Engineering a nanobody against a DUF424 family protein

The target is a DUF424 family protein from Candidatus Thermoplasmatota.

Target sequence: MNQEGGDTVSQAKKICIKMYVVGNEIMVAACDAELVGKTLKDGDINFKVSKDFYYDIQGDMKMLEEHLQKATIANLVGERCVKCGVEMGLIMEENILIIDGVPHAQFALMI

Starting nanobody, numbered sequentially along the chain: EVQLVESGGGVVQPGGSLRLSCVASRIIFILNMMAWYRQTPGNQRDWLATIFFNGYTIYADSVKGRFTVSRDNAKNTVYLQMNSLRPEDTALYYCRDPQGDYWGQGTLVTVSS

Folding the sequences together gives this model.
Amino acid sequence: MNQEGGDTVSQAKKICIKMYVVGNEIMVAACDAELVGKTLKDGDINFKVSKDFYYDIQGDMKMLEEHLQKATIANLVGERCVKCGVEMGLIMEENILIIDGVPHAQFALMI
Amino acid sequence: EVQLVESGGGVVQPGGSLRLSCVASRIIFILNMMAWYRQTPGNQRDWLATIFFNGYTIYADSVKGRFTVSRDNAKNTVYLQMNSLRPEDTALYYCRDPQGDYWGQGTLVTVSS
């Protein structure tokens, strides 16, 4: 599961993905690979990009796109992951939060 | 800086009920997903329930039907309603922010005659 190969400057365009399947929900947590384990700060807000939450596999943007096509809930951190969600029409730009210069966004398809 | 503060623990008889609260500060964004765990002496923390930002919930089999998690986003608070309590529910109860891997200090629940 855990690989240490991404603890330095990781391969460009790599991301970390973890998928959760519970009942009818498919949640995808994904982050740009270089962010894993970092703590992002914005004023009083602290956000740790937890390895346990975001990392099961490492992949590319195509793999992320394939996962997001199945997702009913997603939690995305990083320019590449969030851009993917925007380009797929899943993330609205107004719902992107910038933390320590890093975009974060979530979506849910059910209502 | 990040603080998760549980409350509502206490002593209750078997069959009784308690409502636990967890108030989060400095993680409003992270509060979108919150989880409850419990720990008995000498054991690892056991996952009990998770509530997602959209209100969806999932439960461990050991507490399904007896425990209910809910949230009040305006108050940055997540709740654990515990019904039909049993002596084996005696434990230190924690809330957790899995996204940031933050834990509260815990609140003690004792179920005894």

Every structure and every effect on binding described here is computed rather than measured.

The first variant carries Tyr56His in CDR2 and is predicted to stabilize the complex. The starting nanobody cannot be placed reliably on the target, so the tyrosine has no contacts to compare. His56 lies against target Glu25 and hydrogen bonds to it, and a side chain smaller than tyrosine may fit more easily beside this strand. The variant becomes the template, the design on which further edits are made.

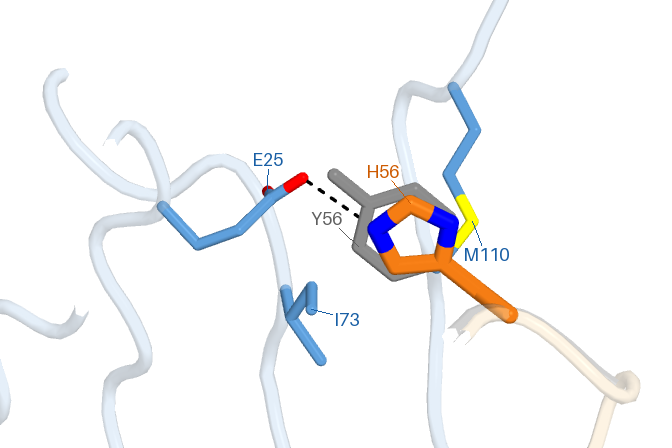
Tyr56His near target Glu25, Ile73 and Met110, with the old binder laid onto the new pose, the old side chain gray, the new one orange and target residues blue. Throughout, dashed lines are the polar contacts of just the one model drawn; the text goes by what most predictions agree on, which may be fewer bonds.

Gly100Ala and Tyr102Pro, both in CDR3, give a large predicted loss. In the template, Gly100 grazes target Lys48 and Ser50, while Tyr102 rests against that lysine. The variant has no dependable binding mode. Proline removes the aromatic ring and both edits restrict the backbone, so either could be responsible.

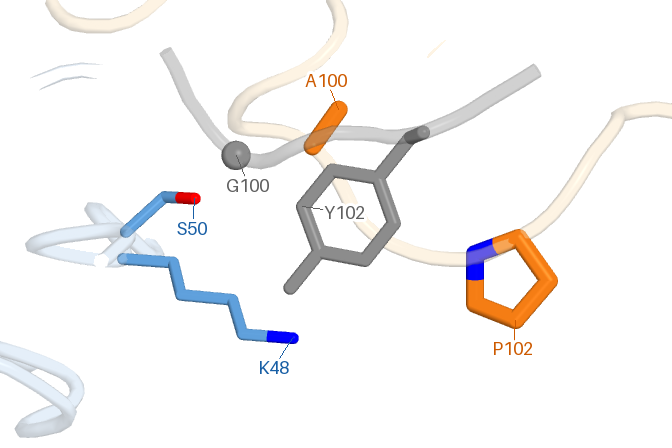
Gly100Ala and Tyr102Pro beside target Lys48 and Ser50.

Pro98Leu in CDR3 leaves predicted stability essentially unchanged. Either nonpolar side chain contacts target Phe53. Nearby, binder Gln99 trades hydrogen bonds to target Ser50 and Asn75 for one to the Lys48 backbone and a contact with Tyr54, while binder Trp47 leaves target Val22. These changes appear to balance, and the template keeps proline.

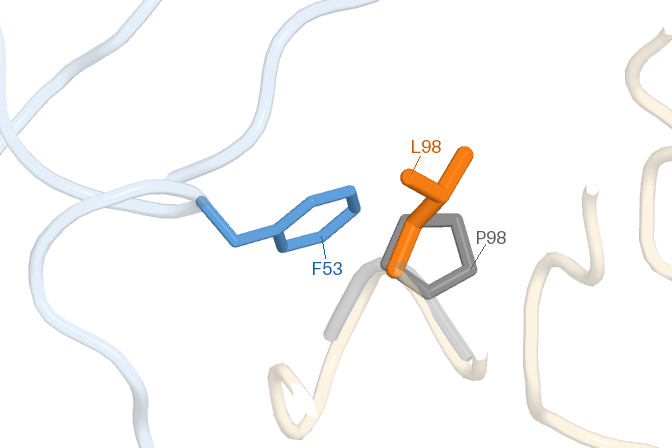
Pro98Leu beside target Phe53.

Gln99Trp in CDR3 is predicted to destabilize the complex severely. The glutamine sits against target Phe47 and Phe53, hydrogen bonds to Asn75 and uses its backbone to bond with Ser50. With tryptophan, no reliable placement is found. Its bulky ring probably cannot fit a site that suits a slender side chain with a polar tip.

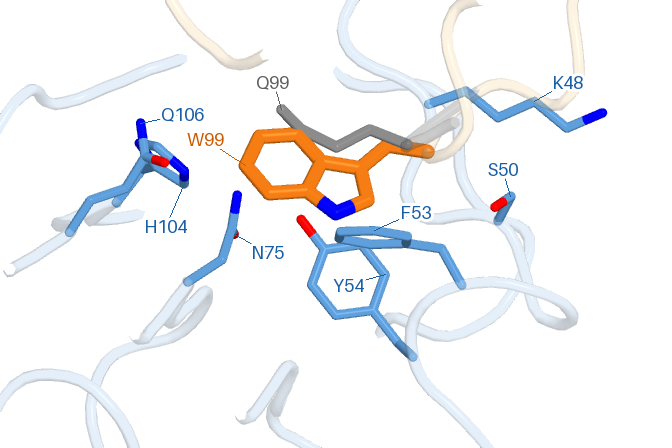
Gln99Trp, laid onto the earlier design's pose, among target residues including Ser50, Phe53, Tyr54 and Asn75.

Arg26Lys in CDR1 and Phe52Val in CDR2 are together predicted to be neutral. Lys26 keeps the positive charge and the backbone hydrogen bond with target Asn46, and adds contact with Asp44. Val52 still meets target Ile73 but no longer reaches Met27. Both edits may be mild, or they may offset each other. Neither is carried forward.

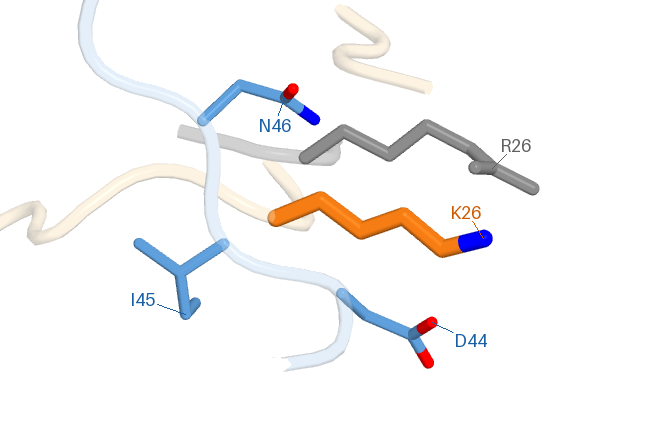
Arg26Lys beside target Asp44, Ile45 and Asn46.

Combining Arg96Ile with Gly100Pro in CDR3 brings a large predicted loss. Arg96 forms a salt bridge with Asp52 on a target helix, which isoleucine cannot do, and proline stiffens the loop where glycine skims target Lys48 and Ser50. The nanobody's position becomes uncertain, and the two effects cannot be separated.

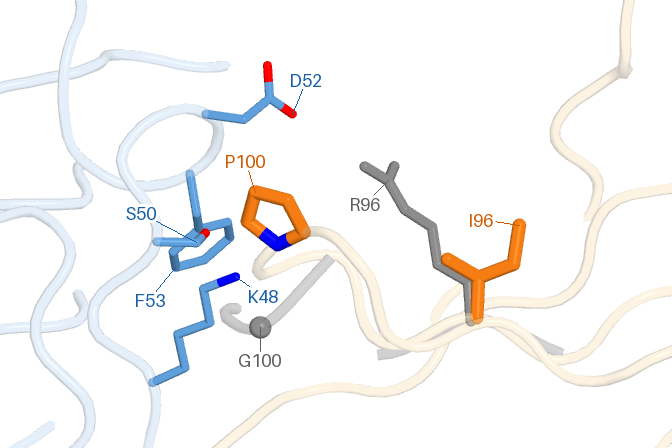
Arg96Ile and Gly100Pro, laid onto the earlier design's pose, near target Lys48, Ser50, Asp52 and Phe53.

Phe53Leu in CDR2 is predicted to destabilize the complex. The binder's phenylalanine lies across target Gln106, Phe107 and Ala108, whereas the leucine variant finds no well-defined orientation. Hydrophobicity alone seems insufficient here, perhaps because a flat ring covers this strand better than a branched side chain.

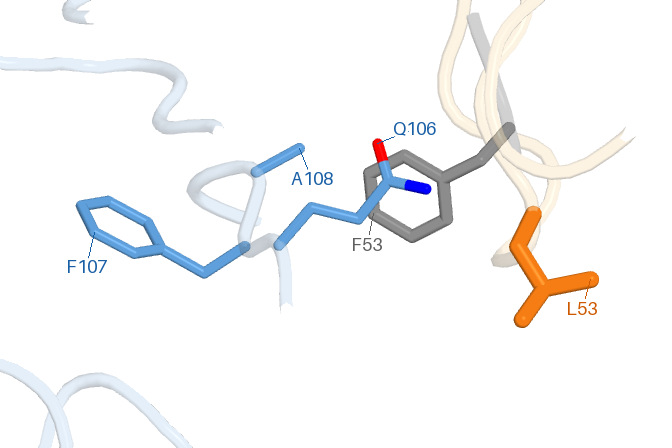
Phe53Leu beside target Gln106, Phe107 and Ala108.

With Ile58Glu in CDR2 and Gly100Thr in CDR3, the predicted loss is large. Ile58 contacts target Val22 in the template, but the variant yields no trustworthy contacts to compare. Every replacement of binder Gly100 has now accompanied a large loss, suggesting that the loop needs glycine's small size or flexibility, although none was tested alone.

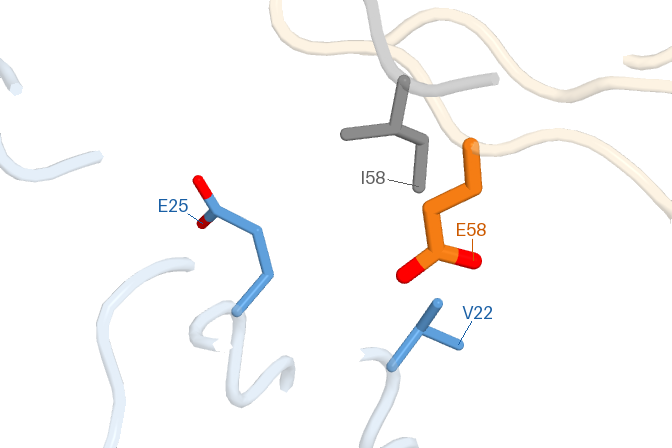
Ile58Glu near target Val22 and Glu25.

Leu31Ile in CDR1 and His56Ile in CDR2 produce a predicted gain. Ile31 retains leucine's contacts with target Leu97 and His104 and its backbone hydrogen bond to Gln106, and also reaches Phe47. Ile56 gives up the hydrogen bond to target Glu25 and only brushes Glu25, Ile73, Ala108 and Met110, so that bond is evidently dispensable. Binder Gln99 also picks up target Tyr54. Isoleucine's branching may fill the largely nonpolar site around position 31 better, but neither edit is isolated. Both enter the template.

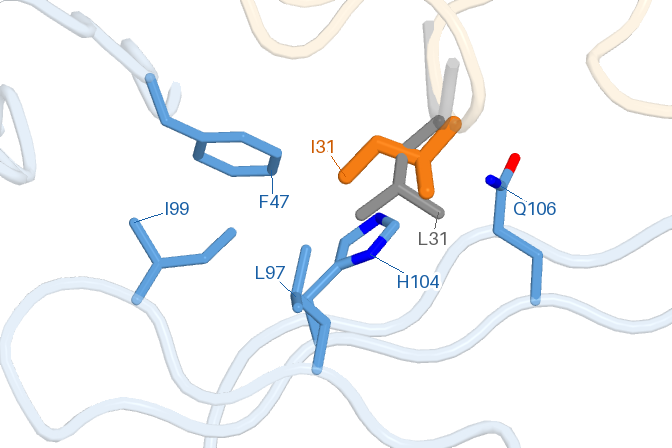
Leu31Ile among target Phe47, Leu97, Ile99, His104 and Gln106.

The CDR2 pair Asn54Phe and Ile58Asp is predicted to destabilize the complex strongly. Asn54 scarcely meets target Ala108, whereas Phe54 lies against both Phe107 and Ala108. Asp58 keeps isoleucine's contact with target Val22, which binder Phe52 now touches too. However, binder Phe53 loses target Ala108, so the adjacent rings may be competing for one surface.

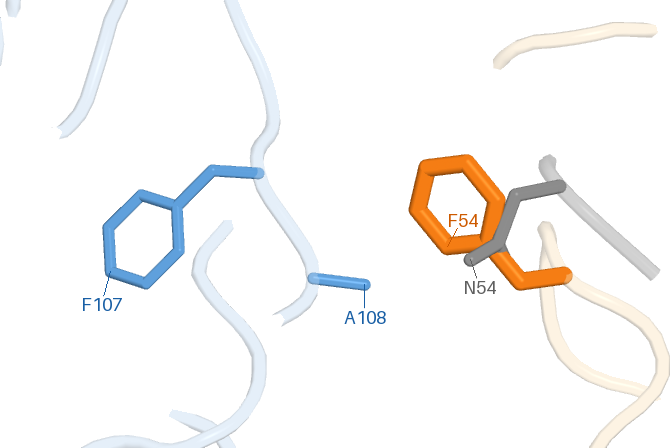
Asn54Phe beside target Phe107 and Ala108.

Asn54Phe on its own gives a large predicted loss. The template's light touch on target Ala108 gives way to a complex with no settled geometry. This edit is therefore enough to do serious harm, and the preceding loss need not be blamed on Asp58.

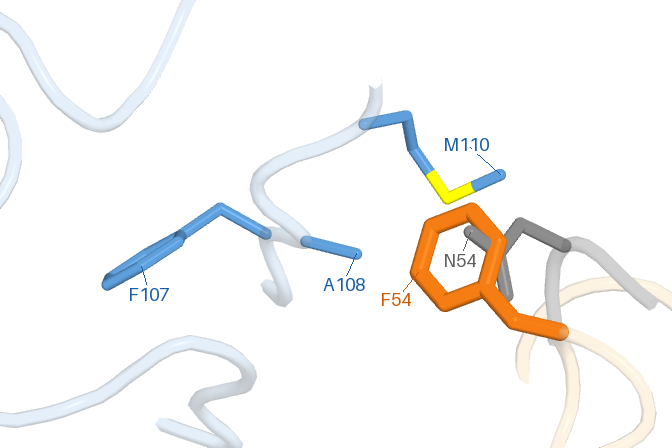
Asn54Phe near target Phe107, Ala108 and Met110.

Met33Pro in CDR1, paired with Ile58Asp, is predicted to stabilize the complex. Methionine contacts target Met27 and Phe53, while proline keeps only the latter, and Asp58 stays against target Val22. Binder Phe52 shifts from target Ile73 to Val22, binder Gln99 gains a hydrogen bond to the target's Lys48 backbone, and binder Pro98 leaves target Phe53. These exchanges do not clearly explain the gain, though proline may help hold CDR1 in a suitable shape. The template takes both edits.

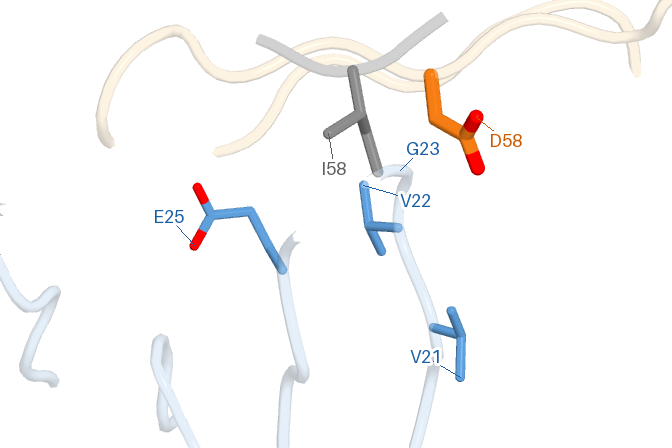
Ile58Asp near target Val21, Val22, Gly23 and Glu25.

On this template, Asn54Phe with Pro98Leu results in a predicted loss. Phe54 presses on target Ala108, which asparagine only grazes. Leu98 lacks proline's backbone hydrogen bond to target Ser50 and makes just glancing contact there. Binder Phe53 and Ile56 gain target Ile73, but binder Ile31 exchanges its hydrogen bond to target Gln106 for simple packing. The added contact apparently does not repay the lost bonds.

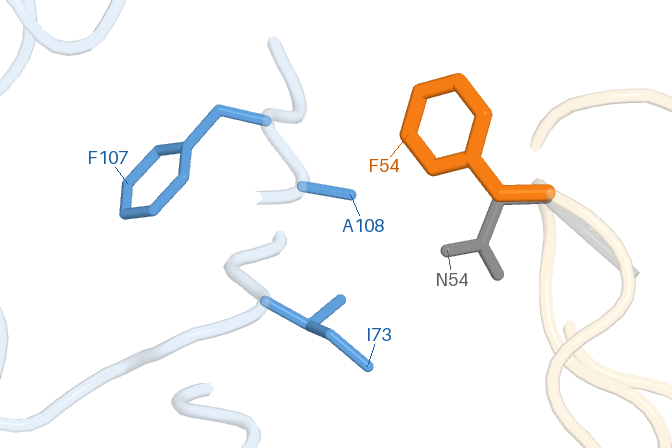
Asn54Phe near target Ile73, Phe107 and Ala108.

Phe53Ser and Asn54Phe, which move the aromatic ring one place along CDR2, cause a large predicted loss. Ser53 hydrogen bonds to target Gln106, and Phe54 takes over the strand from Gln106 to Ala108. Binder Gln99 also rearranges, losing hydrogen bonds to target Lys48 and Ser50 while gaining others to Tyr54 and Asn75. Covering the same strand from the neighboring position may shift the rest of the interface unfavorably.

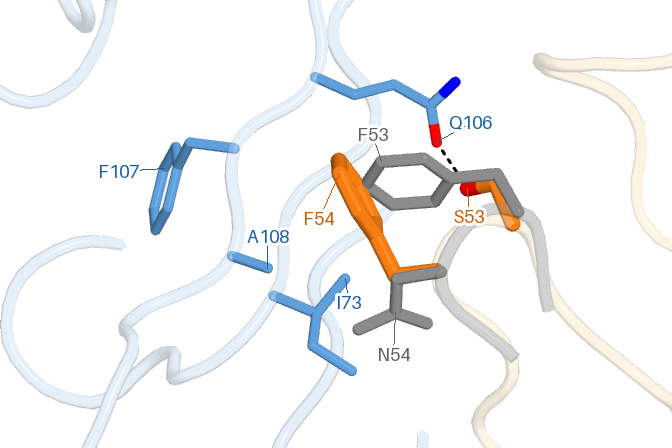
Phe53Ser and Asn54Phe beside target Ile73, Gln106, Phe107 and Ala108.

Asn54Phe together with the CDR3 edit Asp101Gly is predicted to destabilize the complex greatly. Asp101 has only marginal contact with target Ser50, and the variant cannot be positioned with any certainty. Phe54 could account for the result, so little can be inferred about position 101.

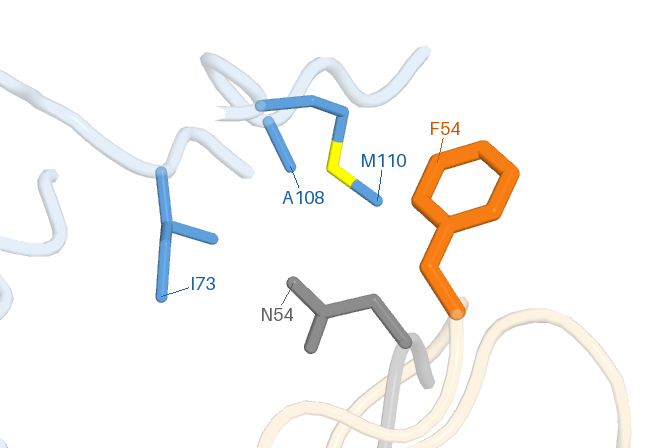
Asn54Phe near target Ile73, Ala108 and Met110.

Pairing Asn32Asp in CDR1 with Asn54Phe leads to a large predicted loss. Neither residue at position 32 holds a lasting contact with the target. Phe54 again covers target Phe107 and Ala108, while binder Tyr102 loses target Lys48. Extra packing in one loop can thus come with a poorer predicted complex overall.

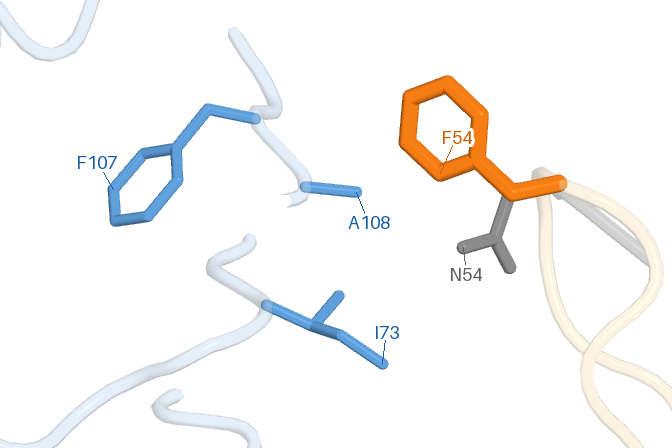
Asn54Phe beside target Ile73, Phe107 and Ala108.

For Arg26Phe in CDR1 with Asp101Leu in CDR3, the predicted loss is large. In the current template, Arg26 lies against target Asp44, forms a salt bridge with it and pairs its backbone with that of Asn46. The variant has no convincing placement. Losing the salt bridge seems a likelier cause than disturbing the faint contact between Asp101 and target Ser50, though both edits may contribute.

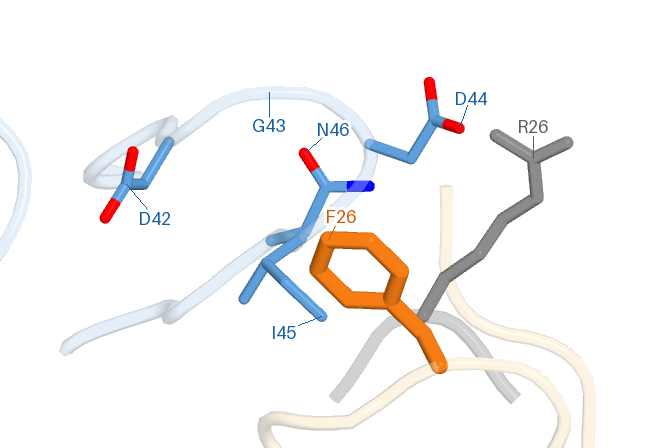
Arg26Phe, laid onto the earlier design's pose, beside target Asp42 through Asn46.

Arg26Ile alone is predicted to destabilize the complex sharply. Isoleucine offers no charge to target Asp44, and the binding mode again becomes unresolved. Since the lysine variant was tolerated on an earlier template, this position probably needs a long, positively charged side chain.

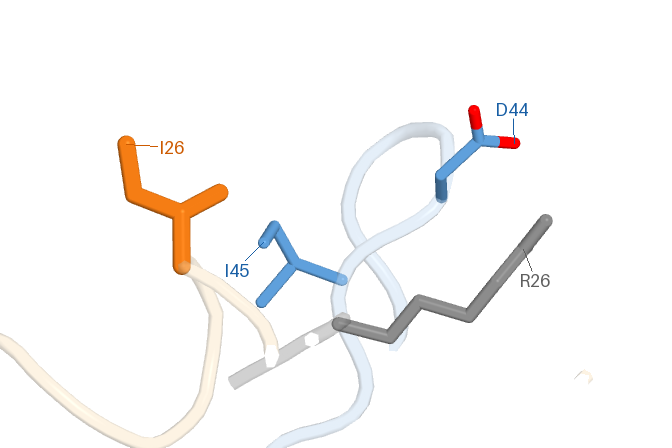
Arg26Ile, laid onto the earlier design's pose, beside target Asp44 and Ile45.

The best design is the template carrying Leu31Ile, Met33Pro, Tyr56Ile (by way of histidine) and Ile58Asp. It shows a large predicted gain over the starting nanobody, and its interface is modelled with confidence.

Final sequence: EVQLVESGGGVVQPGGSLRLSCVASRIIFIINPMAWYRQTPGNQRDWLATIFFNGITDYADSVKGRFTVSRDNAKNTVYLQMNSLRPEDTALYYCRDPQGDYWGQGTLVTVSS

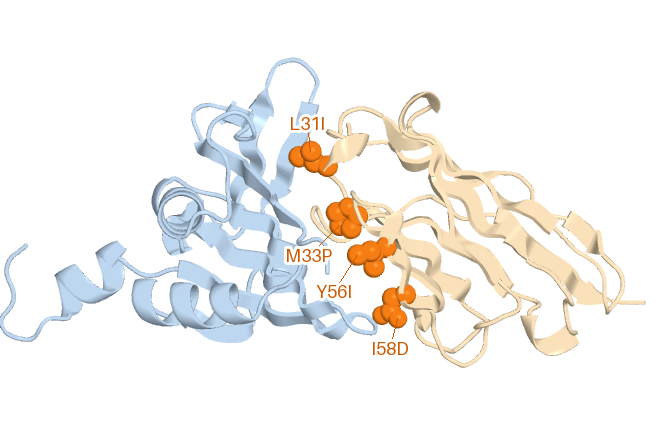
The final complex, with the target pale blue, the binder pale orange and side chains that differ from the start as orange spheres.

Against this target, the predictions favor nonpolar packing supported by salt bridges and backbone hydrogen bonds. In CDR1, that means a positive residue at position 26 for target Asp44, Ile28 against target Ile45 and Ile99, an aliphatic residue at 31 among target Phe47, Leu97 and His104, and Pro33 against target Phe53. In CDR2, they favor an aromatic ring at 53 over target Gln106 and Ala108, with the smaller, polar asparagine beside it at 54. Binder positions 52, 56 and 58 appear more tolerant. In CDR3, Gln99 is central, fitting against target Phe47, Phe53 and Tyr54 while bonding to Lys48 and Ser50. Binder Arg96, which pairs with target Asp52, is also worth keeping, as are Gly100 and Tyr102 near target Lys48, although the evidence for these comes from paired edits.

The predictions disfavor a hydrophobic residue at binder position 26, removal of the ring at 53, tryptophan at 99 and probably replacement of Gly100. They also disfavor phenylalanine at 54 in every setting tried, even where it adds contact with the target.